# Mutating a minibinder against a bacterial antitoxin

The target is a bacterial antitoxin, or possibly one domain of it. Its binding site spans helices, strands and loops, and mixes nonpolar with charged side chains.

Target sequence: MDVISYSDTRAHLKEVMDRVVADRAPVVVSRQKAESVVMISLSDWNAIEESMHLLSTEANRKRLMAAIGQLEGGNGKASDLIEP

Starting minibinder, 67 residues: EPPRLSEASRALFELMLRWLIEQGIITEEQADRVMRAVERYAEEVGDKSDFPTRMRFFLKSIPEALQ

Backbone model:
């Protein structure tokens, strides 16, 4: 599910792209005699680039850490993120 | 065997960590700690296609590694 062959991707390209976008789930396109590639939605890629920009300065790192704390309710325990 | 971090997610997080190392923002040791934390999280949550959830955890792990 996470890795799709080149042949399957070529045969079902629209379906694969639609799924990547809808599920917000990147996939690996494997090729027999070439390096694999990752297919990711443009919106997710832009989110990654924005996250990297935020981490590139001290001021932005501080803002990111504060935002993460607010989303977690301030406790920051790993168990709070993964409730059984 | 328990589910692990998806191959696509691993590739993306490794790309991001490599870039941060190249920019001098984190060390290789810090990047390794982040990747291990993300992998441990993926083992606990199971094999998921929910990339935004894994990205949120990844982003949280970077500031902690910088401490």
């Amino acid at each position: 599910m996470d890795v799709i062959s080149y042949s399957d991707t070529r045969a079902h390209l629209k379906e694969v792209m639609d799924r990547v976008v809808a599920d917000r789930a990147p996939v690996v396109v494997s090729r027999q005699k070439a390096e694999s590639v990752v297919m990711i939605s443009l919106s997710d890629w832009n989110a990654i680039e924005e996250s990297m920009h935020l981490l590139s300065t001290e001021a932005n790192r501080k803002r990111l850490m504060a935002a993460i704390g607010q989303l977690e309710g301030g406790n920051g325990k790993a168990s709070d993120l993964i409730e059984p | 065997e328990p589910p692990r971090l998806s191959e696509a997610s691993r590739a993306l997080f490794e790309l991001m960590l490599r870039w941060l190392i190249e920019q001098g923002i984190i060390t290789e040791e810090q990047a390794d700690r982040v990747m291990r934390a993300v992998e441990r999280y993926a083992e606990e949550v199971g094999d998921k296609s929910d990339f935004p959830t894994r990205m949120r955890f990844f982003l949280k792990s970077i500031p902690e590694a910088l401490q």

All structures and binding outcomes here are computed, and none has been measured in an experiment. Residues belong to the binder unless marked as the target's.

## M to I at position 16, I to W at 25, S to L at 49

M16, in helix 1, touches target I48 and M52. In the loops, I25 meets target S56 and S49 has no steady partner. The prediction for this mutant: a worse binder than the start. No reliable pose emerges, so contacts cannot explain why.

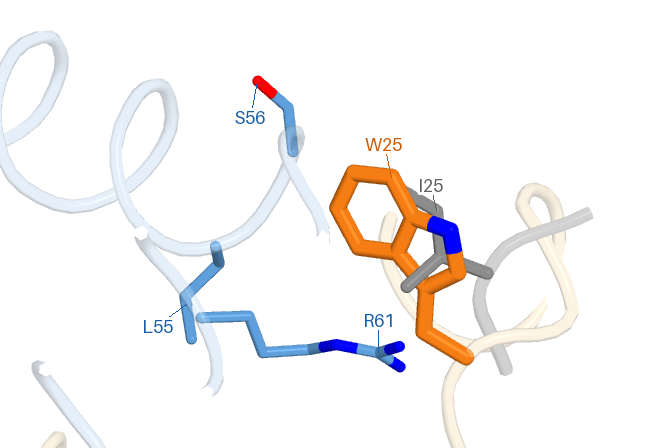
I to W at position 25 near target L55, S56 and R61, with the old side chain gray, the new orange and target residues blue. The close-ups each come from a single predicted structure, whose polar contacts are dashed; the text goes by what most predictions agree on, which may be fewer bonds.

## L to N at position 20, Y to R at 41

L20, in helix 1, rests against target M52 and L55, while Y41, in helix 2, makes no lasting contact. Relative to the best design so far, the modelled mutant probably binds worse. Its placement is uncertain; a polar asparagine may suit those greasy partners poorly.

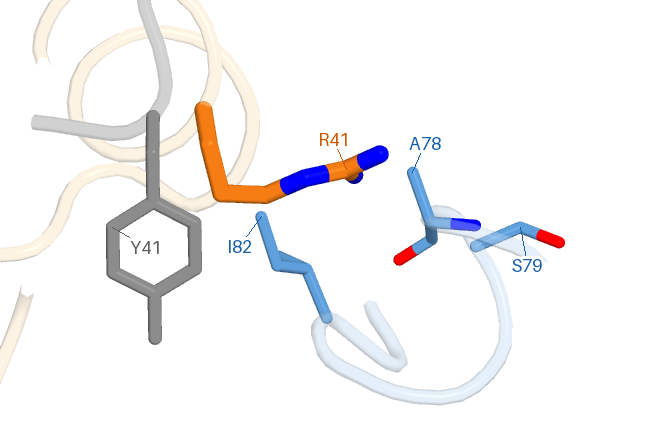
Y to R at position 41, overlaid on the earlier pose, with target A78, S79 and I82.

## W to T at position 19, I to F at 25, V to K at 45

W19 contacts target M52 and I25 target S56; V45, in helix 2, lacks a steady partner. Against the best design so far, this mutant likely loses on predicted binding. It finds no clear pose, perhaps because threonine cannot cover a methionine as tryptophan does.

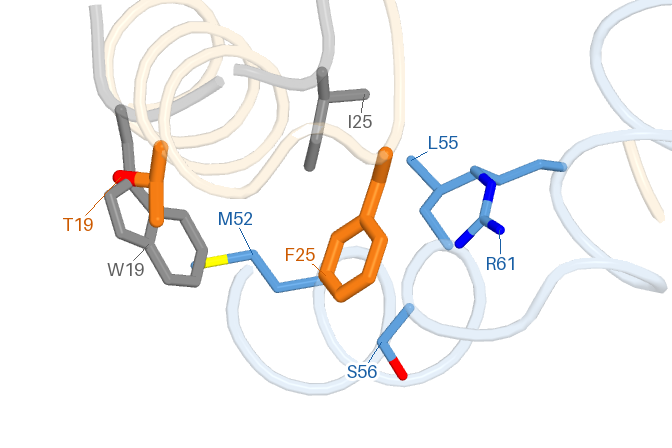
I to F at position 25 and W to T at 19, with target M52, L55, S56 and R61.

## L to S at position 12, F to W at 51, K to S at 60

L12 sits against target P26, V38 and I40. In helix 3, F51 touches target P26, while K60 touches target I68 and forms a salt bridge with target E72. The takeaway: predicted binding deteriorates. New contacts are unresolved, but serines would supply neither leucine's nonpolar bulk nor lysine's charge.

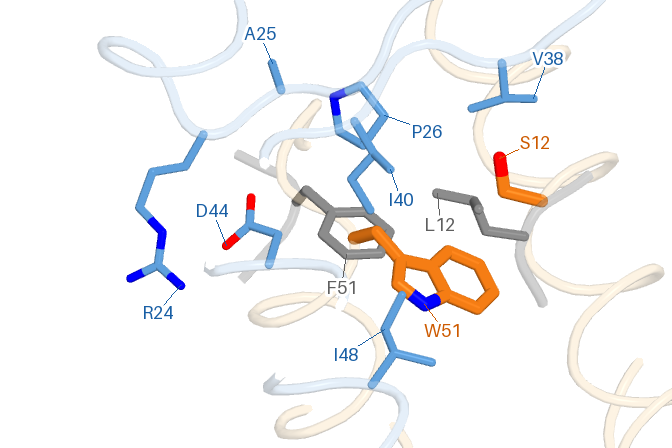
F to W at position 51 and L to S at 12, overlaid on the earlier pose around target P26, V38 and I40.

## E to M at position 7, A to I at 11

E7 touches target V3 and V28 and makes a backbone hydrogen bond to target D2, despite their like charges. A11 only grazes target V38. The mutant's computed affinity seems lower than that of the best design so far. With no dependable pose, crowding by isoleucine is only a guess.

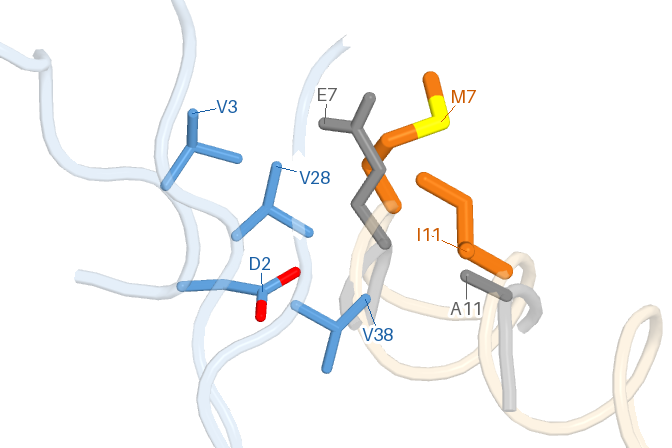
E to M at position 7 and A to I at 11, overlaid on the earlier pose, with target D2, V3, V28 and V38.

## E to L at position 44, F to Y at 57

Neither E44 in helix 2 nor F57 in helix 3 steadily touches the target. The prediction for this pair: a worse binder. Its pose is uncertain, and the contacts offer no explanation.

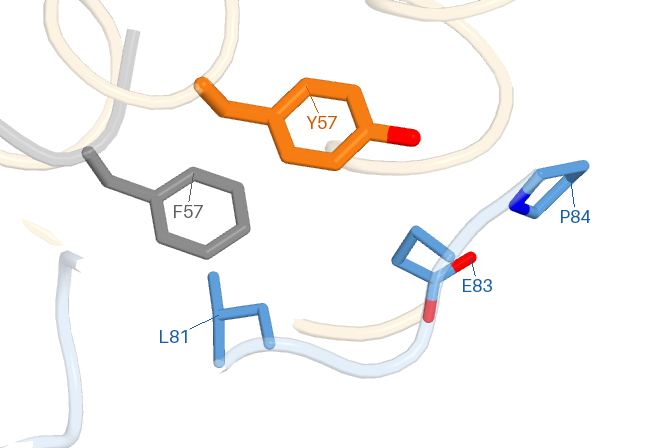
F to Y at position 57, with target L81, E83 and P84.

## Y to I at position 41, V to M at 45, L to Y at 59

Only L59, in helix 3, has a regular partner, target S51. Relative to the best design so far, the modelled mutant probably binds worse. It cannot be placed reliably; tyrosine may be too large against the target helix.

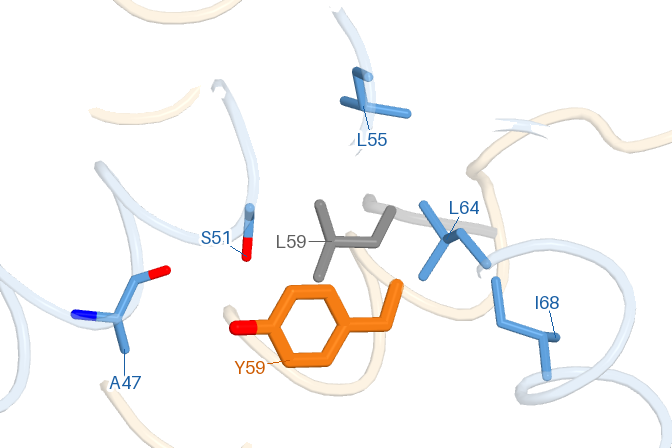
L to Y at position 59, overlaid on the earlier pose near target S51, L55 and L64.

## A to T at position 8, R to E at 56, L to M at 66

A8 lies against target P26 and V27, with a backbone hydrogen bond to target D2. R56 meets target L71, and L66 target R61. Against the best design so far, this mutant likely loses on computed binding. No pose is convincing; branched threonine may fit less easily than alanine.

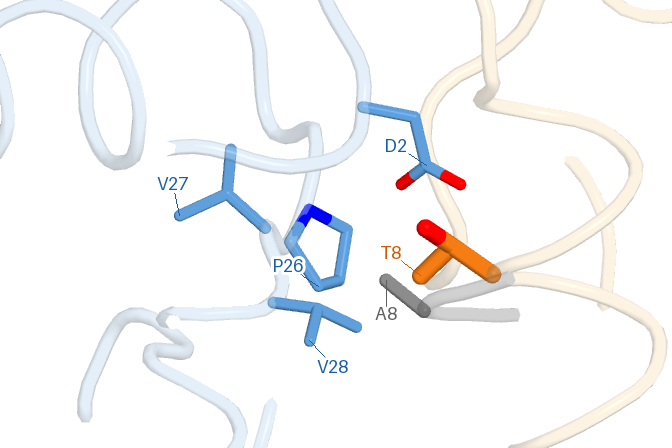
A to T at position 8, overlaid on the earlier pose, with target D2, P26, V27 and V28.

## E to D at position 44, F to L at 51, L to V at 59

F51 touches target P26 and L59 target S51, while E44 has no stable contact. The takeaway: expected binding deteriorates. The pose is unresolved, but the smaller nonpolar side chains might leave gaps.

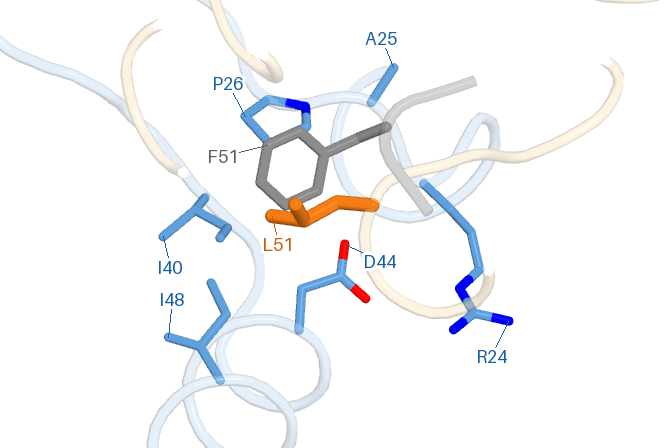
F to L at position 51, near target P26, I40 and I48.

## L to E at position 12, I to V at 25

L12 covers target P26, V38 and I40, and I25 meets target S56. Predicted affinity appears lower than for the best design so far. No trustworthy pose results; burying glutamate's charge on a nonpolar patch is plausibly costly.

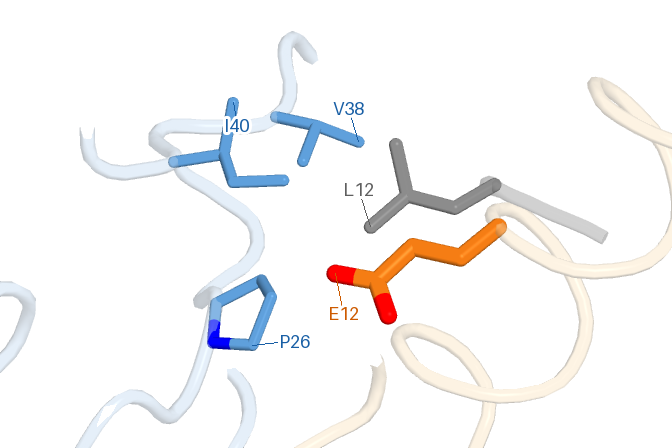
L to E at position 12, overlaid on the earlier pose, with target P26, V38 and I40.

## A to Y at position 8, V to W at 45

A8 nestles by target D2, P26 and V27, whereas V45 has no consistent partner. The prediction: a worse binder. Its placement is unclear, though a ring may overfill alanine's space.

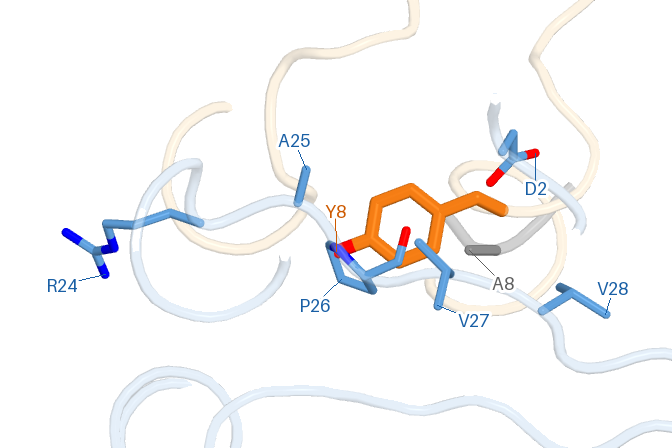
A to Y at position 8, overlaid on the earlier pose near target D2, P26 and V27.

## L to V at position 12, F to M at 51

L12 and F51 share target P26, and L12 also reaches target V38 and I40. Relative to the best design so far, the modelled mutant probably binds worse. It lacks a reliable pose. Both replacements are nonpolar, which suggests that size and shape matter too.

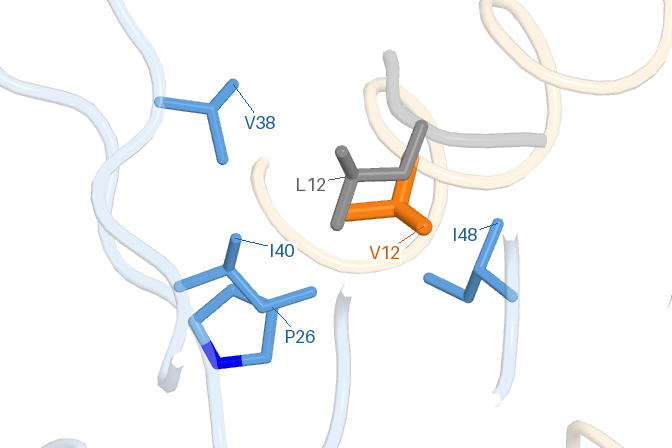
L to V at position 12, with target P26, V38, I40 and I48.

## S to R at position 6, E to K at 7, V to W at 45

S6, in a loop, and E7 both contact target D2; V45 has no steady contact. Against the best design so far, this mutant likely loses on predicted binding. No clear pose forms, so offering positive charge to that aspartate seems insufficient here.

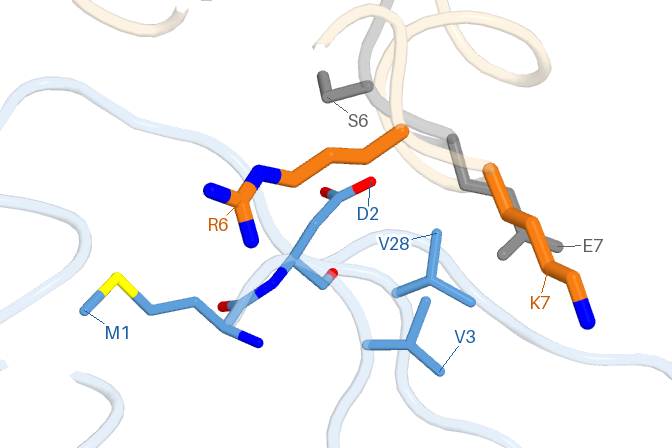
E to K at position 7 and S to R at 6, overlaid on the earlier pose near target D2, V3 and V28.

## P to A at position 52, F to M at 57, L to H at 59

In helix 3, P52 touches target R24, L59 touches target S51, and F57 has no regular partner. The takeaway: computed binding deteriorates. New contacts are uncertain; like tyrosine and valine, histidine may not reproduce leucine's fit.

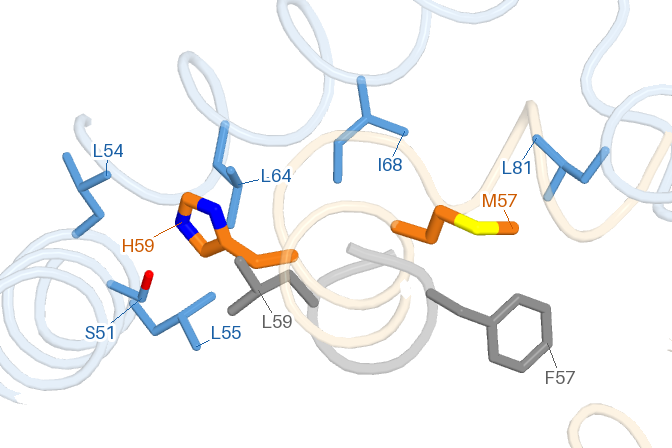
L to H at position 59 and F to M at 57, overlaid on the earlier pose near target S51, L55 and L81.

## S to D at position 6, P to L at 63

S6 touches target D2, and P63, within helix 3, touches target M65. The mutant's predicted affinity appears far higher, so it becomes the best design so far and both mutations carry forward.

L63 reaches target L55, R61, L64 and M65, while D6 still touches target D2 despite their like charge. Leucine plausibly fills a largely nonpolar hollow, and removing proline may steady the helix. Neither mutation is tested alone, so this remains an inference.

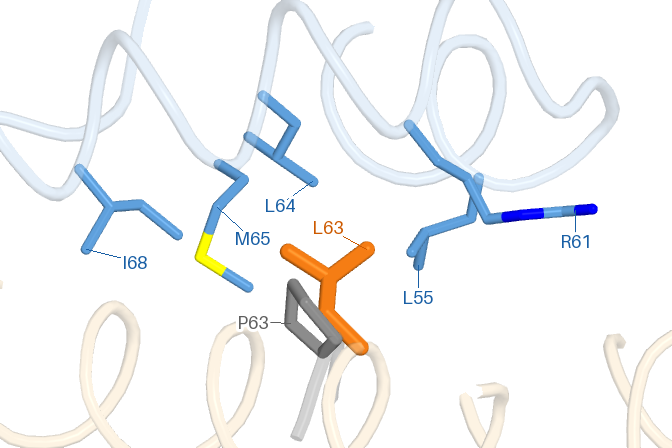
P to L at position 63, with target L55, R61, L64, M65 and I68.

## A to T at position 8, R to M at 56, L to I at 59

A8 contacts target D2, P26 and V27; R56 now touches target L71 and P84; L59 meets target S51. The prediction: a far worse binder than the best design so far.

The pose shifts. T8 keeps only target P26, M56 has no steady partner, and I59 merely brushes target L55 and L64. D6 and E7 lose their links to target D2, and F51 leaves target I48. Branching near the backbone at 8 or 59 may unseat the binder, though losing arginine could also contribute.

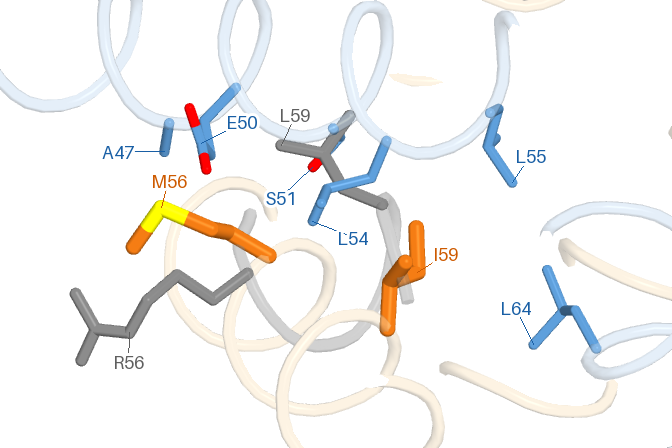
R to M at position 56 and L to I at 59, with the old binder overlaid on the new pose near target S51, L55 and L64.

## A to R at position 8, L to I at 63

A8 adjoins target D2, P26 and V27, and L63 lies among target L55, R61, L64 and M65. Relative to the best design so far, the modelled mutant probably binds far worse. It has no dependable pose. Every mutant that enlarges A8 has lost, which hints at crowding, but isoleucine may also fit poorly.

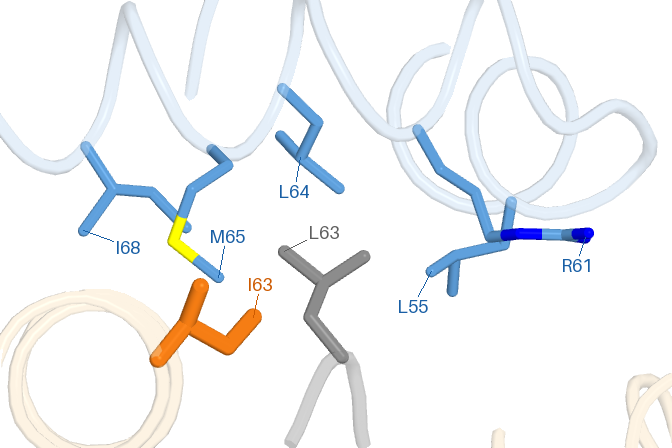
L to I at position 63, overlaid on the earlier pose near target L55, R61, L64 and M65.

## D to S at position 6, M to L at 55, I to V at 62

D6 sits against the similarly charged target D2. In helix 3, M55 touches target I48 and I82, and I62 touches target L55. Against the best design so far, this mutant likely wins on predicted binding, and all three mutations are kept.

S6 has no steady contact, binder L55 meets target A47, and V62 retains target L55. E7 gains target V28, D50 gains target R24, and F51 forms a backbone-to-backbone hydrogen bond with that arginine. L15, R56 and L66 let go of target W45, P84 and R61, respectively. Relief of charge repulsion or better seating of helix 3 could explain the gain, but the effects cannot be separated.

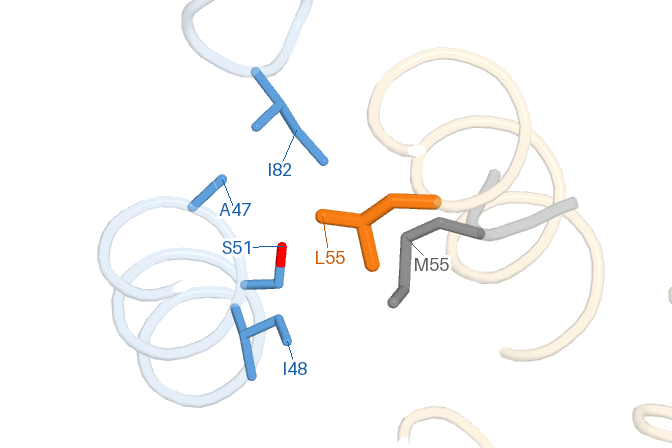
M to L at position 55, with target A47, I48, S51 and I82.

## What this target wants from a binder

This last mutant is the best overall and is predicted to bind far better than the start. It carries M to L at position 55, I to V at 62 and P to L at 63.

Final sequence: EPPRLSEASRALFELMLRWLIEQGIITEEQADRVMRAVERYAEEVGDKSDFPTRLRFFLKSVLEALQ

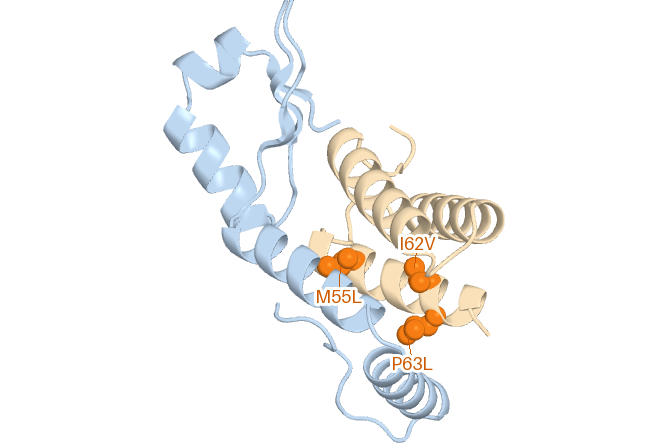
The final complex, with the target pale blue, the binder pale orange and side chains that differ from the start as orange spheres.

The predictions favor a broad nonpolar face built from helices 1 and 3. Helix 1 supplies a small A8 against target P26 and V27, and L12 against target P26 and I48. The larger M16, W19 and L20 surround target M52.

On helix 3, they favor aromatic F51 against target P26, D44 and I48, followed by aliphatic side chains: L55 on target A47, L59 on target S51 and L55, and V62 on target L55. L63 sits among target L55, R61, L64 and M65. The F51 backbone bond to target R24 and the K60 salt bridge to target E72 add polar anchors.

The predictions argue against enlarging A8, making L12 smaller or polar, trimming the side chains around target M52, or replacing F51 or L59. An acid at position 6 is tolerated but unnecessary. Since every mutant combines mutations, each of these preferences is an inference.